Side-chain swaps in a minibinder against a KTSC domain-containing protein

The target is a KTSC domain-containing protein from Gammaproteobacteria.

Target sequence: MKKYQSYILAVLLLLACSSAYAKTVYVKYQGKVDLSTFQCNTPKSSFVHRICYQSKNQYVVVLLEDTYYHYCRVPSQLVNQWRNAQSKGRFYNQYLKGHYDCRSGGIPNH

Starting binder sequence: NEDEPAEKEGDTPEQRAKRRAFRAGMAAFRALRPEFEEILGKEATEDLEDRFTFRLDKFIFGL

Folding the sequences together gives this model.
């Protein structure tokens, strides 16, 4: 009787750990970021796999293929346009890539 | 984004070489684009080009 309770507890702990771990991701050039306060979506795109935005801080965390990148001082209107774009990948290449670098205080469009 | 001003005087030789390499890679893709469109269709080829641009930028400039 005691062994079955132990197995049930172990399964519940594993499920809880997996859920908590899934909300924290490693972001290139930043380290671990907790995405629980971000608004995320999973667009249909060959390489833009997840767009997460924290509007309070104008902070983007985006999954490009298998790597999370971050962008700073990104206006909410631009993120809305990105999420509504016909091609999320082309939008990223045109308006995000090379812009809004977190290290330099937001680089203007080149 | 392959068009950089030719008169950008502050660039290092390394930066100029990287832009030349990026332009060359994109030109090679564009030369093959009709074959990709025939095989994959126009929409899938556009997706492929966008992903190739991202990966080429990452490889050359260290995105």
């Amino acid at each position: 009787m005691k062994k079955y309770q132990s197995y049930i507890l172990a399964v519940l702990l594993l499920l809880a750990c997996s859920s908590a771990y899934a909300k924290t991701v490693y972001v290139k050039y930043q380290g671990k970021v907790d995405l629980s306060t971000f608004q995320c979506n999973t667009p249909k795109s060959s390489f833009v796999h997840r767009i997460c935005y924290q509007s309070k801080n104008q902070y983007v965390v985006v999954l490009l293929e298998d790597t999370y990148y971050h962008y700073c001082r990104v206006p909410s209107q631009l993120v809305n346009q990105w999420r509504n774009a016909q091609s999320k990948g082309r939008f990223y290449n045109q308006y995000l890539k090379g812009h809004y670098d977190c290290r330099s205080g937001g680089i203007p469009n080149h | 984004n392959e068009d950089e001003p030719a008169e950008k005087e502050g660039d290092t030789p390394e930066q100029r070489a990287k832009r030349r390499a990026f332009r060359a890679g994109m030109a090679a893709f564009r030369a093959l684009r009709p074959e990709f469109e025939e095989i994959l269709g126009k929409e899938a080829t556009e997706d492929l080009e966008d992903r190739f641009t991202f990966r080429l930028d990452k490889f050359i400039f260290g995105l």

Every structure and outcome here is computed, and none comes from an experiment.

Binding by the K58N, L63M variant is predicted to trail that of the starting design. In the binder's terminal loop, L63 rests against target Y69 and makes a backbone hydrogen bond to target K28, whereas M63 only grazes them. Position 58 makes little contact either way, and binder E46 loses its salt bridge to target R90. A loosened terminus may be the cause, though the swaps are not separated. Neither is kept.

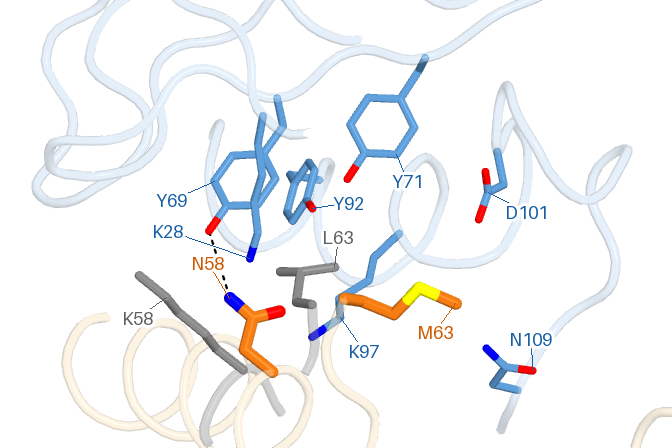
L63M and K58N near target K28, Y69 and Y92, with old side chains gray, new ones orange and target residues blue. Here and below, any dashes link polar atoms that lie close in one sampled model; some don't hold up in repeat predictions, and the text doesn't count them.

Introducing P5Y and D57Y is predicted to raise binding. On helix 2, Y57 gives up the aspartate's salt bridge to target K97 but still lies against that lysine, whose long carbon chain may suit an aromatic ring. Loop position 5 has no lasting target contact in either model. The credit cannot be divided, and both swaps enter the best design so far.

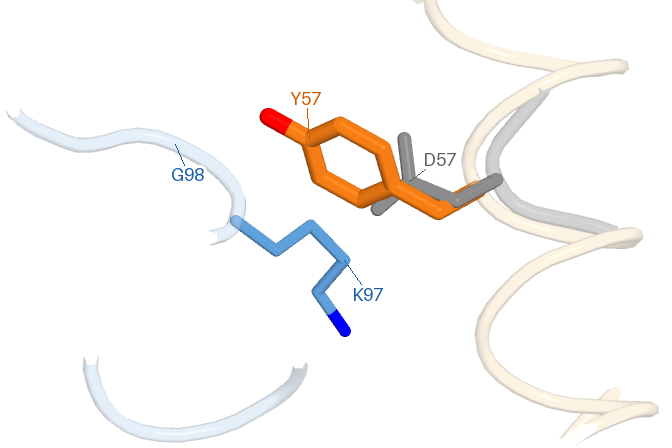
D57Y beside target K97 and G98.

With D50W, predicted binding deteriorates sharply relative to the best design so far. D50, on helix 2, forms a salt bridge with target R90, a hydrogen bond to S87 and a backbone hydrogen bond to N93. The variant cannot be placed reliably on the target, but a bulky, uncharged ring seems a poor substitute in this polar site.

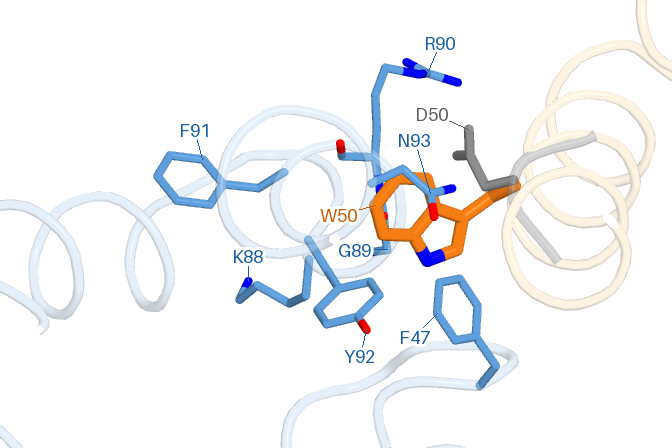
D50W laid onto the earlier design's pose, among target F47, G89, R90 and N93.

T53E renders the binder more potent in the prediction. Threonine on helix 2 leans on target N93; glutamate keeps that contact and adds a salt bridge to target K97. It plausibly gives the lysine back an acidic partner while binder Y57 stays in place. The swap is carried forward.

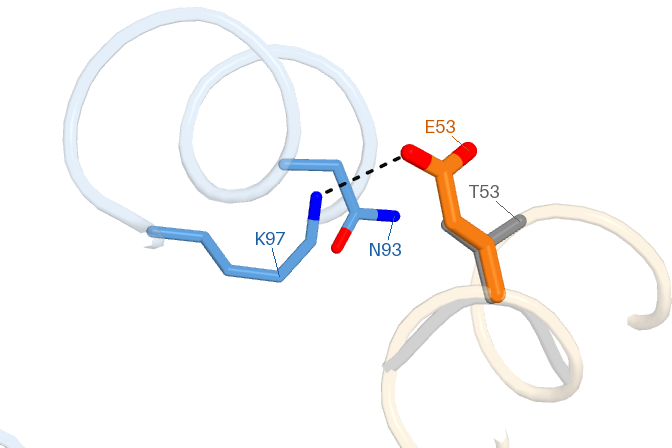
T53E with target N93 and K97.

Computed binding by the Q15E, E46D variant resembles that of the best design so far. Position 15, on helix 1, has no stable target contact. On helix 2, E46 only brushes target R90 in the current model, while D46 forms a salt bridge with it. That pairing brings no evident gain, and neither swap is retained.

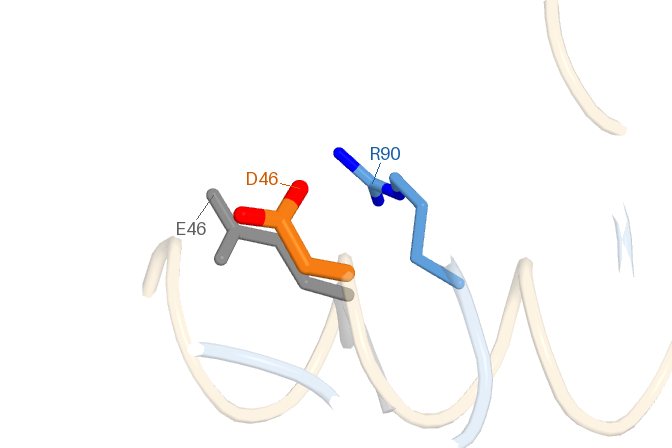
E46D with target R90.

Introducing R19K and F36L is expected to raise binding. Both lie on helix 1, and neither position holds a contact with the target before or after, so the contacts do not explain the gain. Both swaps join the best design so far.

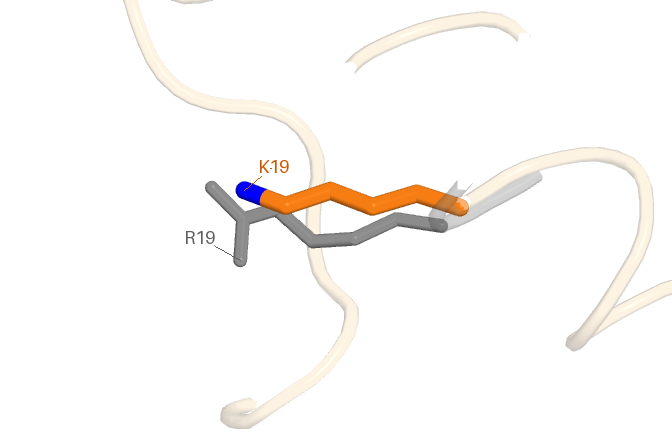
R19K, with no target residue near enough to draw.

For Y5E with R51T, modelled binding deteriorates. In the best design so far, binder Y5 now hydrogen-bonds to target K97, a link that E5 lacks. R51, on helix 2, lies across target S46 and F47; the shorter T51 instead hydrogen-bonds to S46, while binder D47 loses its own bond to that serine. Either swap could be responsible, and both are dropped.

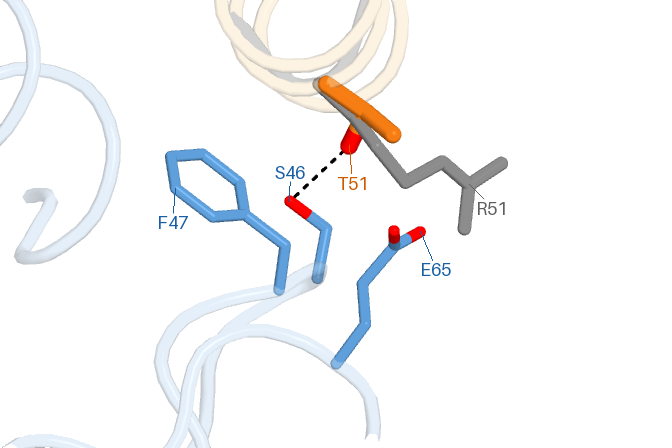
R51T near target S46, F47 and E65.

D50H and E53M together render the binder far less potent in the prediction. No dependable bound arrangement emerges, so the new contacts are unknown. The swaps remove the acids that pair with target R90 and K97, which suggests that lost charge complementarity is the cost.

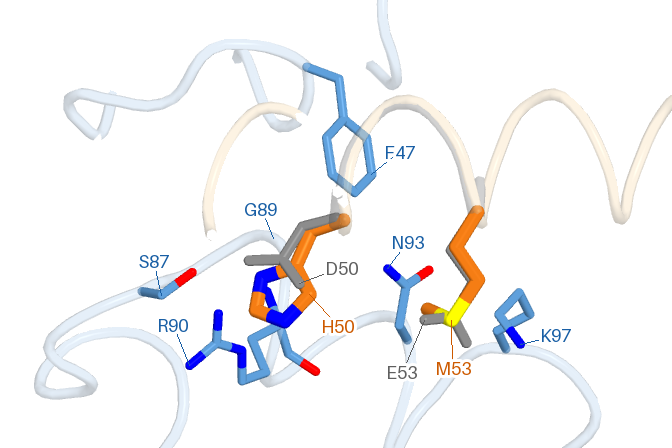
D50H and E53M laid onto the earlier design's pose, near target S87, R90, N93 and K97.

Binding by the K18Y, D50Y variant is predicted to fall far behind that of the best design so far. Position 18, on helix 1, stays out of the interface. Y50 still touches target R90 and keeps the backbone bond to N93, but loses the R90 salt bridge and the S87 hydrogen bond. Binder E46 and D47 also lose their polar links. As with the earlier swaps at 50, the likely lesson is that a ring cannot stand in for a compact carboxylate.

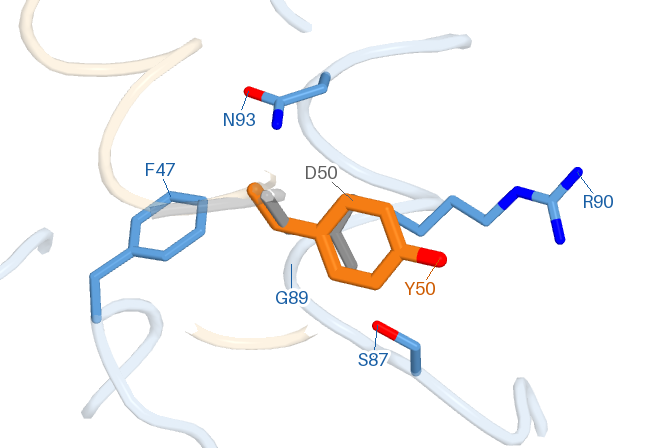
D50Y among target S87, G89, R90 and N93.

Introducing Y5E and R51A is expected to lower binding. The loop's hydrogen bond to target K97 again disappears, and alanine scarcely reaches target S46 and F47. Target R90 also loses its salt bridge with binder E46 and finds the like-charged binder R33 nearby. Poorer coverage of F47 may contribute, but Y5E again obscures the share due to position 51.

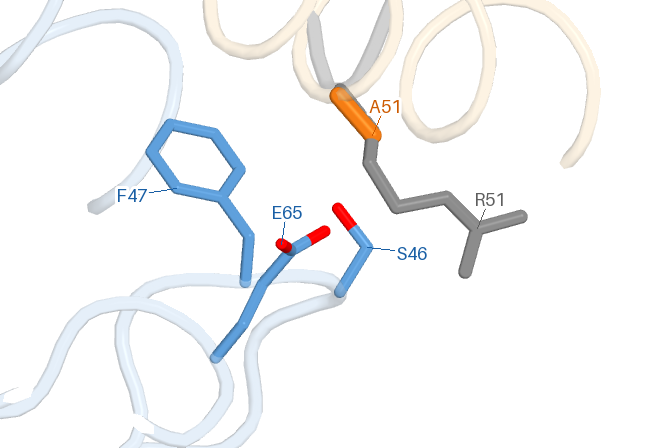
R51A near target S46, F47 and E65.

With N1D and Y57R, computed binding deteriorates greatly. N1, at the binder's tip, has no regular target contact, while Y57 lies against target K97. The variant's placement is too uncertain to read contacts from. Repulsion between arginine and that lysine is a reasonable guess, though N1D is not tested alone.

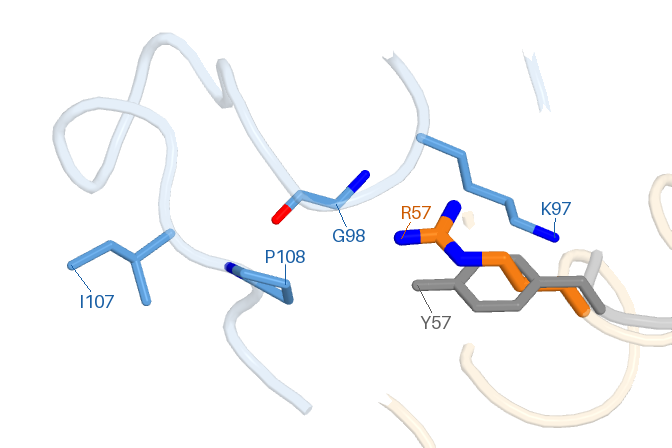
Y57R near target K97, G98, I107 and P108.

R55L and K58H render the binder much less potent in the model. On helix 2, R55 lies against target E65 and forms a salt bridge with it, whereas leucine hardly meets it. H58 gains contact with target Y69 and a hydrogen bond to Y92. Binder R51 leaves target S46 and pairs with E65, while binder E46 and D50 lose their respective links to target R90 and S87. The new contacts apparently do not repay those lost.

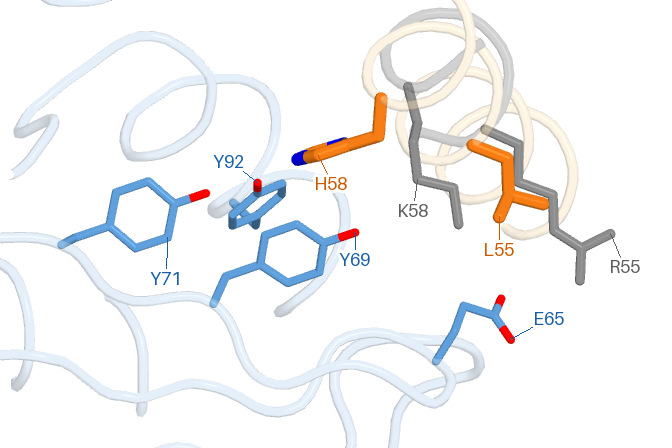
K58H and R55L with target E65, Y69, Y71 and Y92.

Predicted binding by the R51T, Y57W variant trails that of the best design so far. W57 rests on target K97 as tyrosine does. T51 touches target F47 and hydrogen-bonds to S46, and binder D47 once more loses its bond to S46. This recurring pattern points toward position 51, without clearing the larger ring at 57.

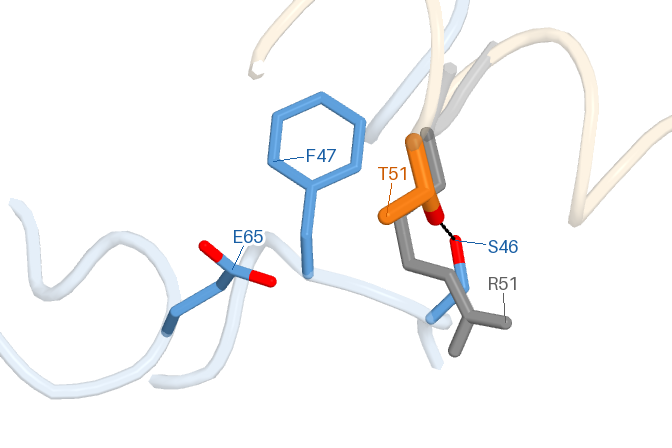
R51T beside target S46, F47 and E65.

Introducing E46Y and E53S is predicted to lower binding steeply. Y46 only skims target R90, ending that salt bridge. S53 hydrogen-bonds to target K97 but lacks the glutamate's charge pairing and its close fit against N93 and K97; binder Y5 also lets go of K97. Given the earlier gain from T53E, losing E53 probably matters, although the tyrosine may add a penalty.

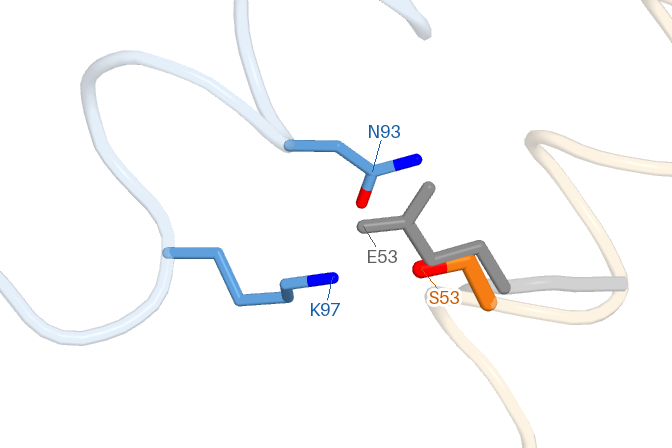
E53S with target N93 and K97.

For Y5W alone, modelled binding deteriorates. Tyrosine hydrogen-bonds to target K97, whereas tryptophan makes only glancing contact. This swap isolates position 5 and suggests that an aromatic ring is not enough there: the tyrosine's hydroxyl or its smaller shape seems to count.

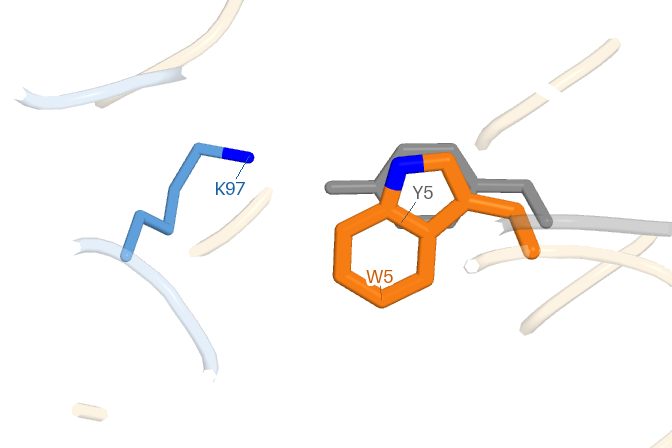
Y5W with target K97.

R51N and R55N render the binder less potent in the calculation. N51 keeps contact with target S46 and F47 and adds a hydrogen bond to S46. N55 hydrogen-bonds to target E65 but loses the salt bridge and the close packing. A short, neutral amide probably serves this acid less well than arginine, though either swap may contribute.

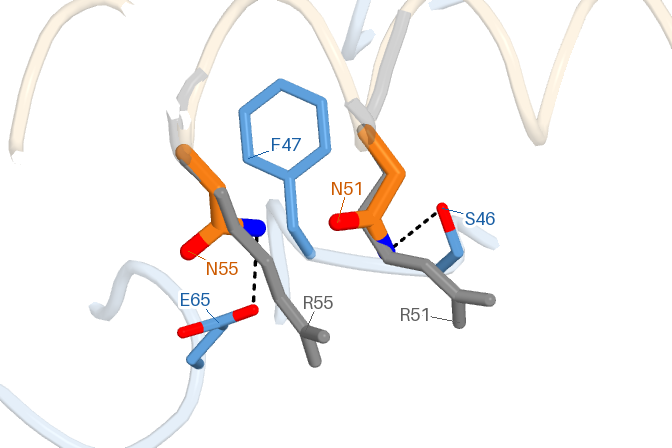
R51N and R55N near target S46, F47 and E65.

Binding by the E4D, E46N variant is predicted to resemble that of the best design so far. Loop residue E4 brushes target K97 and H99, and D4 loses even that. N46 gives up the salt bridge to target R90, which suggests that this particular pairing is dispensable. Neither swap is kept.

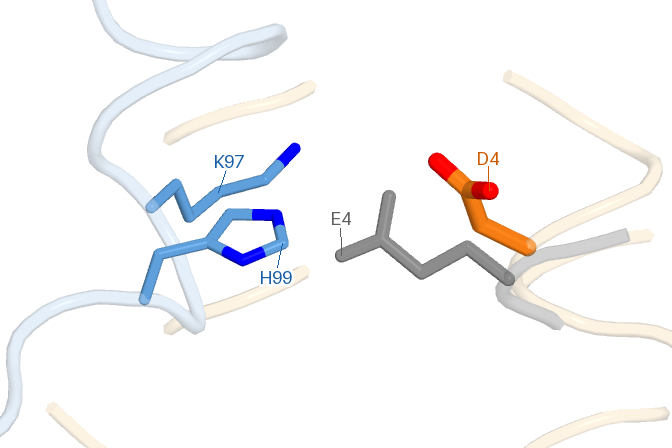
E4D near target K97 and H99.

The best design overall carries P5Y, R19K, F36L, T53E and D57Y, and its predicted binding is far better than that of the start.

Final binder sequence: NEDEYAEKEGDTPEQRAKKRAFRAGMAAFRALRPELEEILGKEATEDLEDRFEFRLYKFIFGL

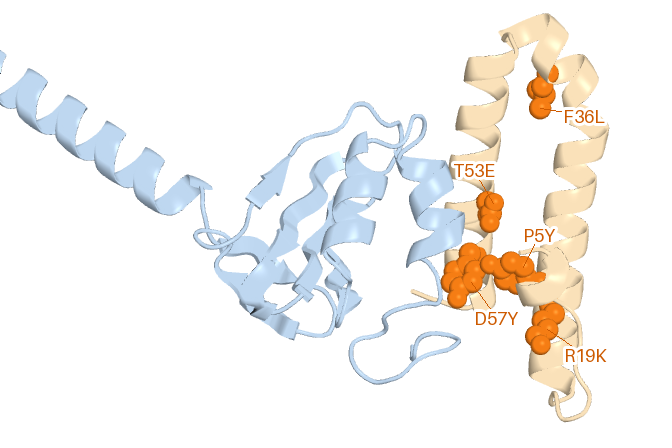
The whole final complex, with the target pale blue, the binder pale orange and side chains that differ from the start as orange spheres.

The predictions favor a binder whose helix 2 answers the target's charges: aspartate at 50 for target R90 and S87, glutamate at 53 for target K97, and arginine at 55 for target E65. They also favor tyrosines at 5 and 57 around target K97, and a long arginine at 51 across target S46 and F47, with binder D47 bonded to S46. Single swaps support positions 5, 50 and 53; the evidence for 51, 55 and 57 comes from pairs. Binder F54, never swapped, supplies nonpolar contact with target F47, L64 and Y92, and binder L63 covers target Y69. Binder K19 and L36 are favored together for reasons the contacts do not reveal, and position 46 appears to tolerate aspartate or asparagine.

The predictions disfavor rings at binder position 50, tryptophan at 5 and, less certainly, a positive charge at 57, a neutral residue at 53, and shorter, uncharged replacements for the arginines at 51 and 55.